# Editing a minibinder against SpoIIID

The target is the bacterial sporulation transcriptional regulator SpoIIID.

Target sequence: MHDYIKERTLKIGEYIVETRNTVRTIAREFGVSKSTVHKDLTERLPEINPDLANRVKEILEYHKSIRHLRGGEATKMKYHKEDEPQIESKNFESRKGVSSGL

Starting binder sequence: PVFYVLHIRDGRGLKPMPRPDLSPRLRPLYRELVRLAERARRLDGRYPTVIIFAESESDAERKMRRAIARLRREIAELEAALQ

Predicted complex (target, then binder):
């Protein structure tokens, strides 16, 4: 599995556990397709981190169980404990092709 | 491998938004995203969530431009709702 896809899968998996956002919302927030998010969470994540995948599975089953009851209730969980914007550069420290050109 | 991560999300602190160390190509896009996020916050009371997780500078640029277009549409909708 390519390192980028592995890291994206872990990032999305950690994010859905933190926020409990729907697949549709996560896709919009990350700027990727719903099918990419769904494949990351259901097919790729179990091979990378089975414990995280189990936690994510519970959230996805919850979303599925309430889908017919509402169209937008999940989006009301917009408020997060994150108090300020963050920049993560775990693999970005080597930033290739990036320089301070003025 | 090279990953680019930018995360704009709602915060409650008074601290300024951090500025990533970006190339000259990406820096104007970041500035526009911050401006749009601030505008959205003034209209909606909270920062929009934008996450840029990219494998390359080209991928980051494309995702940043897509996020800009999204925020512009959301802001236009918020402004219309106030009129």
């Amino acid at each position: 599995m390519h390192d980028y896809i592995k890291e994206r899968t872990l990032k999305i998996g950690e994010y859905i556990v933190e926020t409990r956002n729907t697949v549709r919302t996560i896709a919009r927030e990350f700027g990727v397709s719903k099918s990419t998010v769904h494949k990351d969470l259901t097919e790729r994540l179990p091979e990378i981190n089975p414990d995280l995948a189990n936690r994510v599975k519970e959230i996805l089953e919850y979303h599925k169980s309430i889908r017919h009851l509402r169209g937008g209730e999940a989006t009301k969980m917009k408020y997060h404990k994150e108090d300020e914007p963050q920049i993560e550069s775990k693999n970005f420290e080597s930033r290739k092709g990036v320089s301070s050109g003025l | 491998p090279v990953f680019y991560v930018l995360h704009i999300r709602d915060g409650r602190g008074l601290k300024p938004m951090p500025r990533p160390d970006l190339s000259p190509r990406l820096r104007p896009l970041y500035r526009e995203l911050v401006r749009l996020a601030e505008r959205a916050r003034r209209l909606d009371g909270r920062y929009p969530t934008v996450i840029i997780f990219a494998e390359s500078e080209s991928d980051a640029e494309r995702k940043m431009r897509r996020a800009i277009a999204r925020l512009r549409r959301e802001i236009a909708e918020l402004e219309a709702a106030l009129q």

Every structure and binding outcome here is a computed prediction, not a measurement.

## Round 1

Are the binder edits His7Glu and Lys15Pro neutral as far as binding goes?

Result: No, they are predicted to be highly beneficial, and the variant becomes the running best. On the binder's first strand, His7 lies against target Tyr15 and shares a backbone hydrogen bond with target Gln86; Glu7 only grazes target Lys11. In the binder's loop, Pro15 gives up Lys15's contact with target Glu84. The pose shifts, bringing binder Arg9 against target Tyr15. Shedding contacts with the target's tail may favor a better fit on its helices, though neither edit is tested alone.

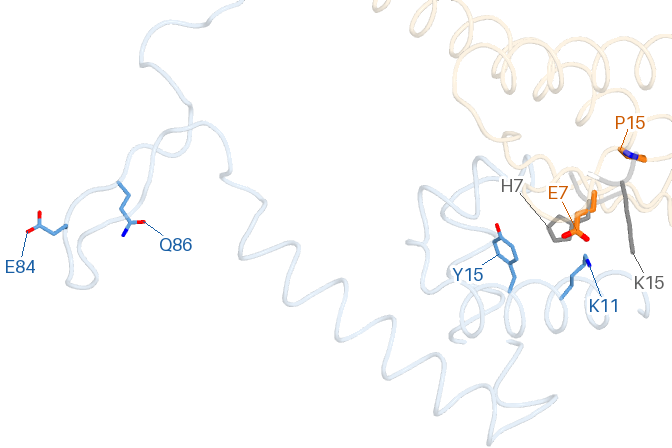
His7Glu and Lys15Pro, with old side chains gray, new ones orange, and target Lys11, Tyr15, Glu84 and Gln86 blue. Throughout, dashed lines are the polar contacts of just the one model drawn; a bond that most other predictions lack is treated as absent in the text.

## Round 2

What do Leu14Val, Arg19Asn and Phe53Tyr mean for target engagement?

Result: Much weaker engagement is predicted. Neither loop position, 14 or 19, holds the target steadily. On the binder's second strand, Tyr53 keeps Phe53's contacts with target Tyr4, Glu7, Arg8 and Lys11, but the pose shifts and binder Arg66 loses its hydrogen bond to target Gly31.

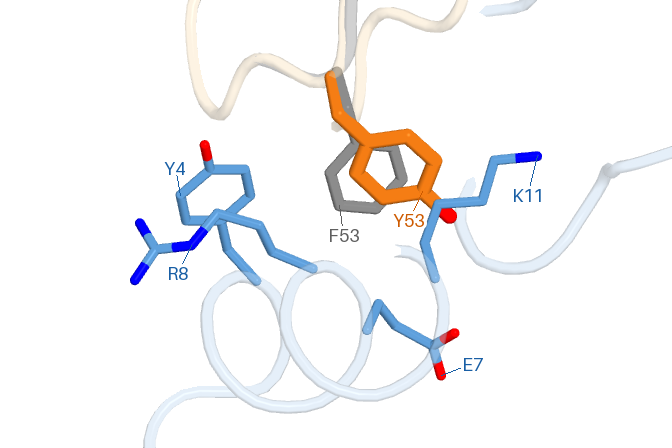
Phe53Tyr overlaid on the new pose, near target Tyr4, Glu7, Arg8 and Lys11.

## Round 3

Does the variant with Val2Pro, Pro16Arg and Pro18Arg bind more tightly than the running best?

Result: No; modeled binding is far weaker. None of these loop positions starts with a steady contact. Binder Arg18 gains a salt bridge to target Glu7, but in a different pose. Removing the prolines may loosen the loop.

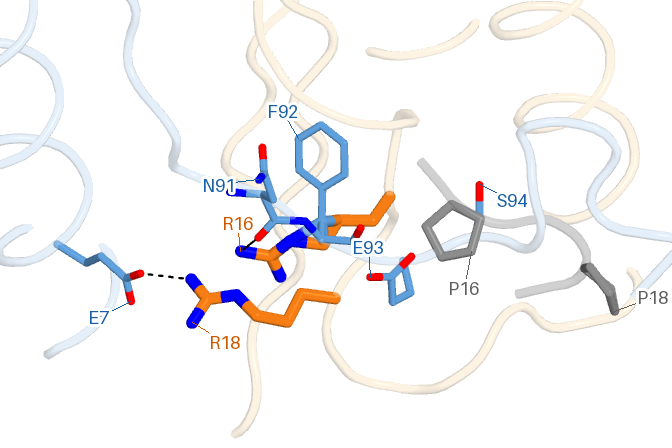
Pro16Arg and Pro18Arg overlaid on the new pose, near target Glu7 and Asn91 to Ser94.

## Round 4

Is combining Phe53Tyr, Glu55Gly and Ser56Asp a neutral change?

Result: No, it is predicted to be very detrimental, and no reliable pose emerges. Glycine removes the loop side chain that rests on target Tyr4, which binder Phe53 also holds, so that patch may suffer twice. Binder Ser56 has no steady contact to lose.

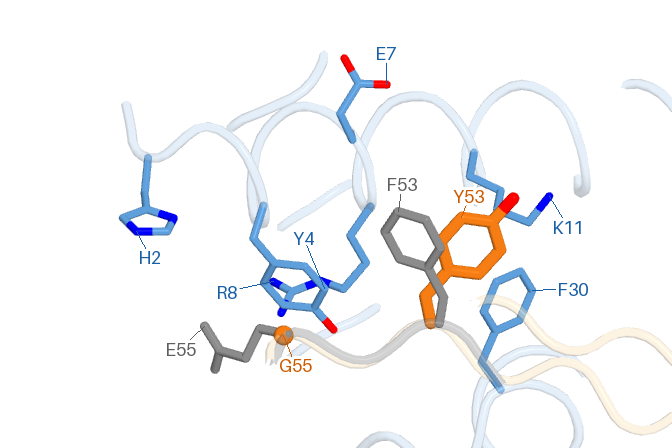
Phe53Tyr and Glu55Gly laid onto the earlier pose, near target Tyr4, Glu7, Arg8 and Lys11.

## Round 5

How do Arg19Asn and Phe53Tyr affect engagement?

Result: It is expected to fall sharply, even without Leu14Val. Binder Asn19 makes no lasting contact, while Tyr53, in a shifted pose, keeps its backbone hydrogen bond to target Tyr4 but stops packing against it. The added hydroxyl may fit poorly here.

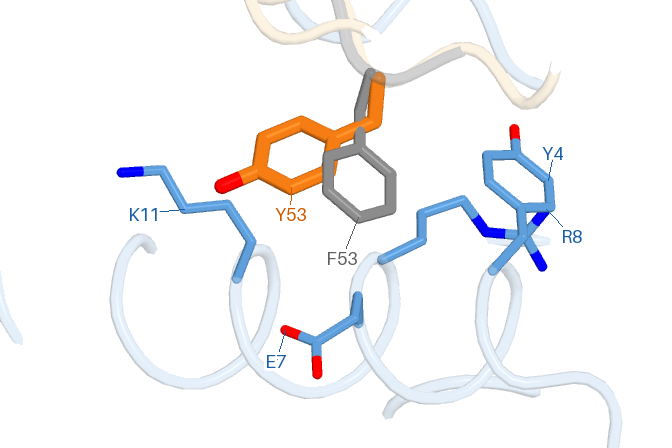
Phe53Tyr overlaid on the new pose, beside target Tyr4, Glu7, Arg8 and Lys11.

## Round 6

Do Phe3Lys, Ile51Met and Arg66Leu give tighter binding than the running best?

Result: No; predicted binding is much weaker, and the binder cannot be placed reliably. In the running best, Phe3 covers target Asp3, Tyr4 and Glu7, while Ile51 sits against target Tyr15 and Phe30. Lysine lacks the ring, methionine is more flexible than isoleucine, and leucine cannot replace binder Arg66's hydrogen bond to target Gly31. Any of these could matter.

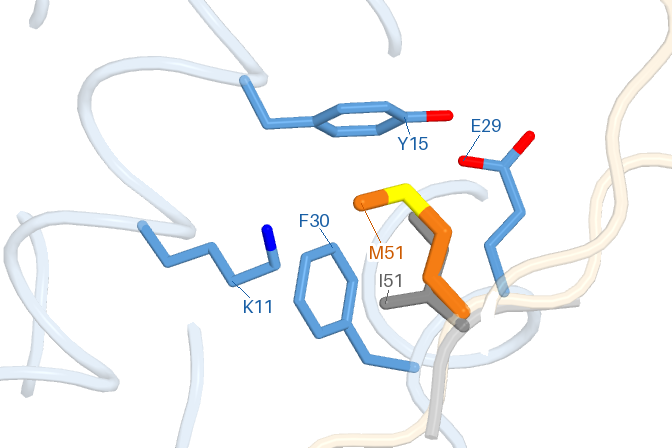
Ile51Met laid onto the earlier pose, near target Lys11, Tyr15, Glu29 and Phe30.

## Round 7

Are Thr49Tyr and Phe53Val neutral for binding?

Result: No, they are computed to be very harmful, leaving the pose uncertain. Valine is probably too small to fill binder Phe53's place, and tyrosine may crowd target Glu29, where binder Thr49 rests.

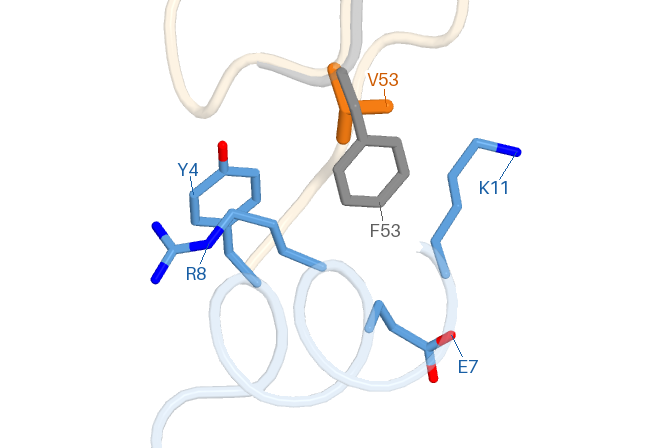
Phe53Val laid onto the earlier pose, near target Tyr4, Glu7, Arg8 and Lys11.

## Round 8

What follows for engagement from Pro1His, Arg9Lys and Asp59Met?

Result: A large loss is predicted, with no dependable pose. Beforehand, binder Pro1 touches target Asp3, binder Asp59 brushes target Tyr4, and binder Arg9 lies on target Tyr15 while forming a salt bridge with target Glu18. Lysine keeps the charge but lacks arginine's flat guanidinium group, which may suit both partners.

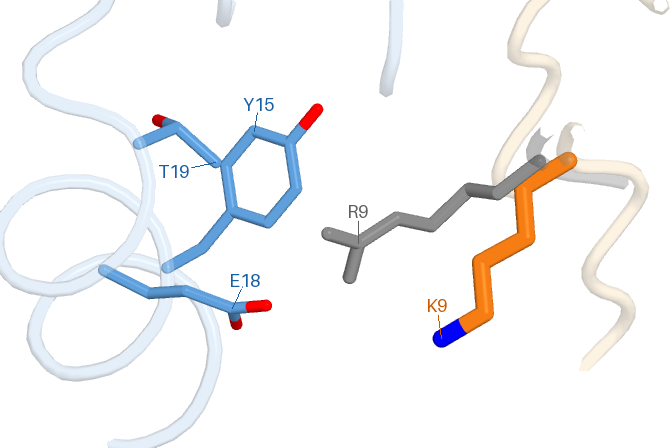
Arg9Lys laid onto the earlier pose, near target Tyr15, Glu18 and Thr19.

## Round 9

Does the variant with Phe3Tyr and Phe53Tyr bind more tightly than the running best?

Result: No; computed binding is far weaker. The pose shifts, binder Tyr3 loses its hold on target Asp3, Tyr4 and Glu7, and binder Tyr53 packs only against target Lys11, though its backbone hydrogen bond survives. The cost of burying polar hydroxyls could explain this.

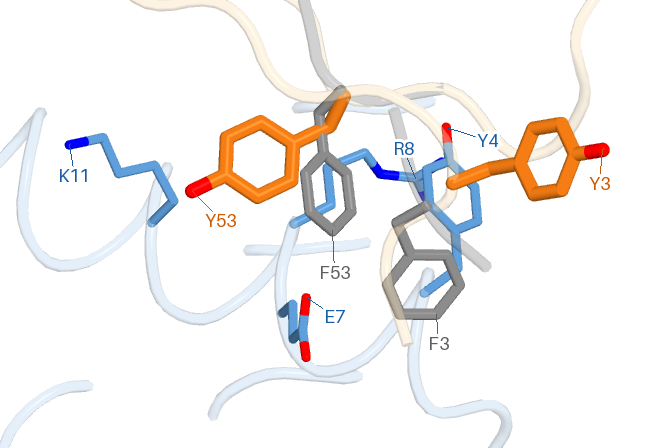
Phe3Tyr and Phe53Tyr overlaid on the new pose, near target Tyr4, Glu7, Arg8 and Lys11.

## Round 10

Are Phe3Ile, Arg12Asp and Phe53Tyr neutral together?

Result: No, they are predicted to be strongly detrimental. Binder Ile3, though hydrophobic, keeps none of Phe3's contacts, and Asp12 loses Arg12's faint touch on target Glu18. As the pose shifts, binder Tyr53 no longer rests against target Tyr4, and binder Arg66 releases target Gly31.

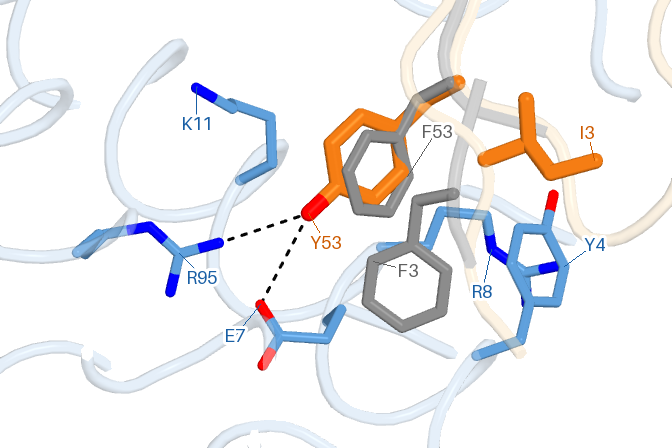
Phe3Ile and Phe53Tyr overlaid on the new pose, near target Tyr4, Glu7, Arg8 and Lys11.

## Round 11

What do Arg9Tyr and Glu55Leu do to engagement?

Result: It is expected to weaken greatly, and the pose is unresolved. Tyrosine cannot reproduce binder Arg9's salt bridge to target Glu18, and leucine puts a nonpolar side chain where binder Glu55 meets target Tyr4. Either could be responsible.

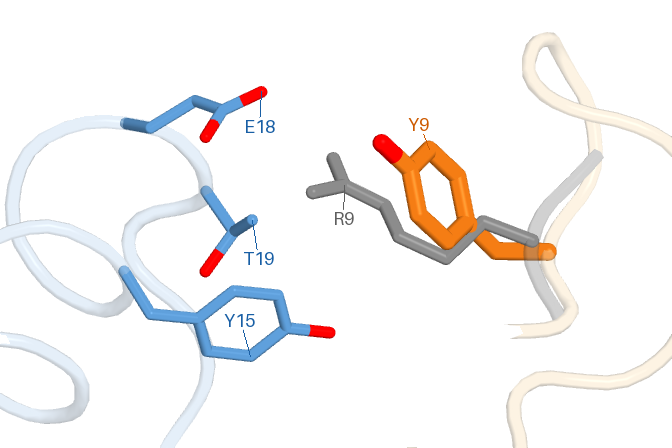
Arg9Tyr laid onto the earlier pose, near target Tyr15, Glu18 and Thr19.

## Round 12

Do Val2Pro, Leu6Phe and Leu14Val give tighter binding than the running best?

Result: Yes, predicted binding is tighter, and all three edits join the running best. Binder loop positions 2 and 14 and strand position 6 make no steady target contact before or after, so their contacts do not explain the gain.

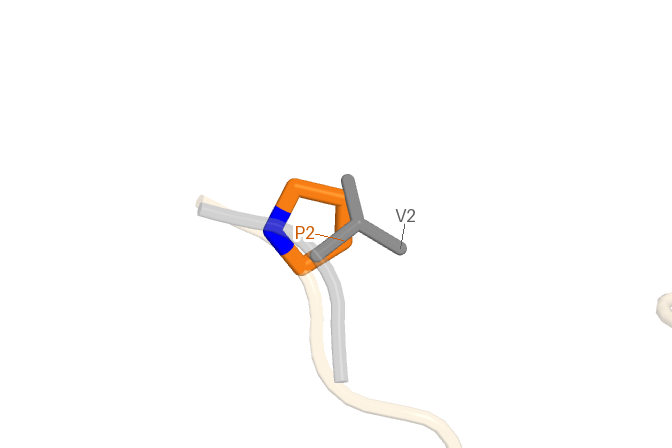
Val2Pro, with no target residue close enough to draw.

## Round 13

Are Arg12Lys, Arg31Asp and Ala40Tyr neutral for binding?

Result: Yes, they are predicted to be about neutral, and the running best stays. Binder Arg12 now forms a salt bridge with target Glu18, which Lys12 loses, suggesting that this bridge is dispensable. Positions 31 and 40, on the binder's first helix, hold no target residue in either design.

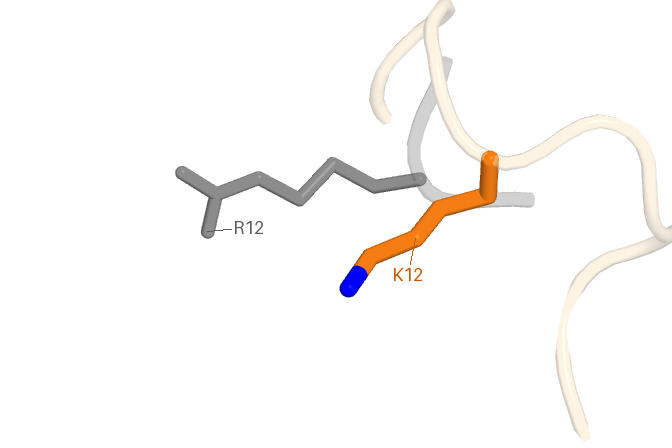
Arg12Lys overlaid on the new pose, with no target residue close enough to draw.

## Round 14

How does engagement respond to Ile51Ala, Phe53Tyr and Lys63Arg?

Result: A steep drop is predicted, without a trustworthy pose. Alanine removes most of the side chain facing target Tyr15 and Phe30. The other edits may disturb target Tyr4, which hydrogen bonds with both binder Lys63 and the backbone of binder Phe53.

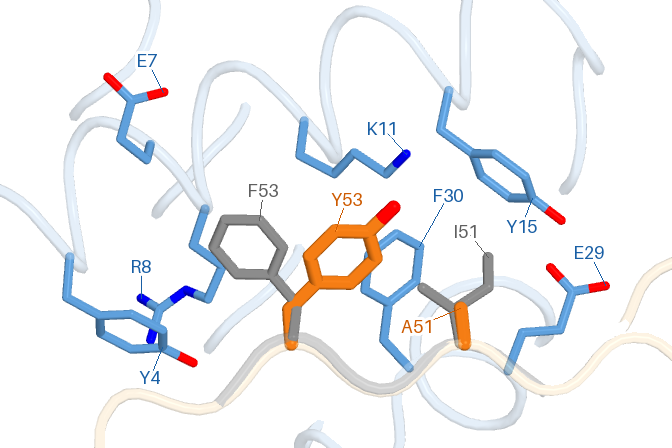
Ile51Ala and Phe53Tyr laid onto the earlier pose, near target Tyr4, Lys11, Tyr15 and Phe30.

## Round 15

Does the variant with Arg9Val and Ile51Leu bind more tightly than the running best?

Result: No; modeled binding is much weaker, and no clear pose is found. Both positions normally touch target Tyr15. Valine cannot form the salt bridge to target Glu18, and leucine may suit the strand less than beta-branched isoleucine.

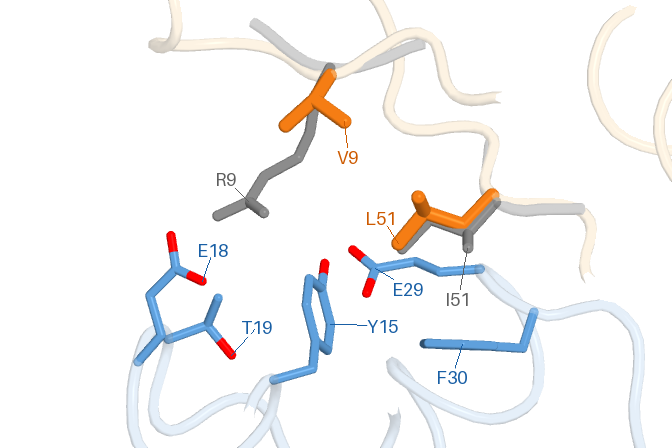
Arg9Val and Ile51Leu laid onto the earlier pose, near target Tyr15, Glu18, Glu29 and Phe30.

## Round 16

Is pairing Pro16Arg with Phe53Tyr a neutral change?

Result: No, it is predicted to be very detrimental. Binder position 16 still makes no steady contact, the pose shifts, and binder Tyr53 loses the contact Phe53 now has with target Phe30. A new salt bridge from binder Glu7 to target Lys11 apparently cannot compensate.

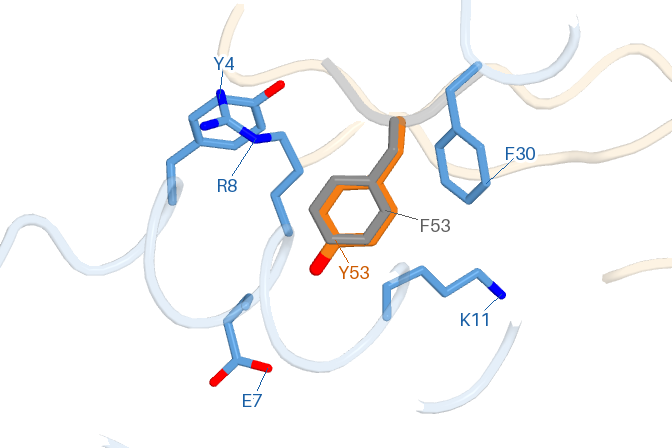
Phe53Tyr near target Tyr4, Glu7, Arg8, Lys11 and Phe30.

## What does this target want from a binder?

The overall best carries Val2Pro, Leu6Phe, His7Glu, Leu14Val and Lys15Pro. It is predicted to bind far better than the start, with a confidently modeled interface.

Final binder sequence: PPFYVFEIRDGRGVPPMPRPDLSPRLRPLYRELVRLAERARRLDGRYPTVIIFAESESDAERKMRRAIARLRREIAELEAALQ

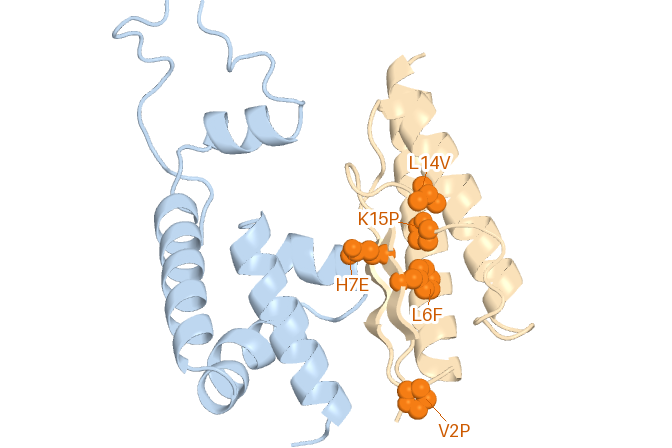
The final complex, with the target pale blue, the binder pale orange and the changed side chains as orange spheres.

The predictions favor a hydrophobic center: phenylalanines at binder positions 3 and 53 against the target helix bearing Tyr4 and Glu7, and isoleucine at 51 against target Tyr15 and Phe30, its backbone paired with target Glu29. Around this, they favor keeping binder Arg9 on target Tyr15 and Glu18. Binder Lys63, Arg66 and Arg70 supply hydrogen bonds to target Tyr4 and the backbones of target Gly31 and Arg28, respectively.

The predictions disfavor even conservative swaps at binder positions 3, 9, 51 and 53. Every variant containing Phe53Tyr fares far worse, although that edit is never tested alone. New salt bridges are no guarantee either: the predicted gains come from edits outside the center that leave its side chains intact.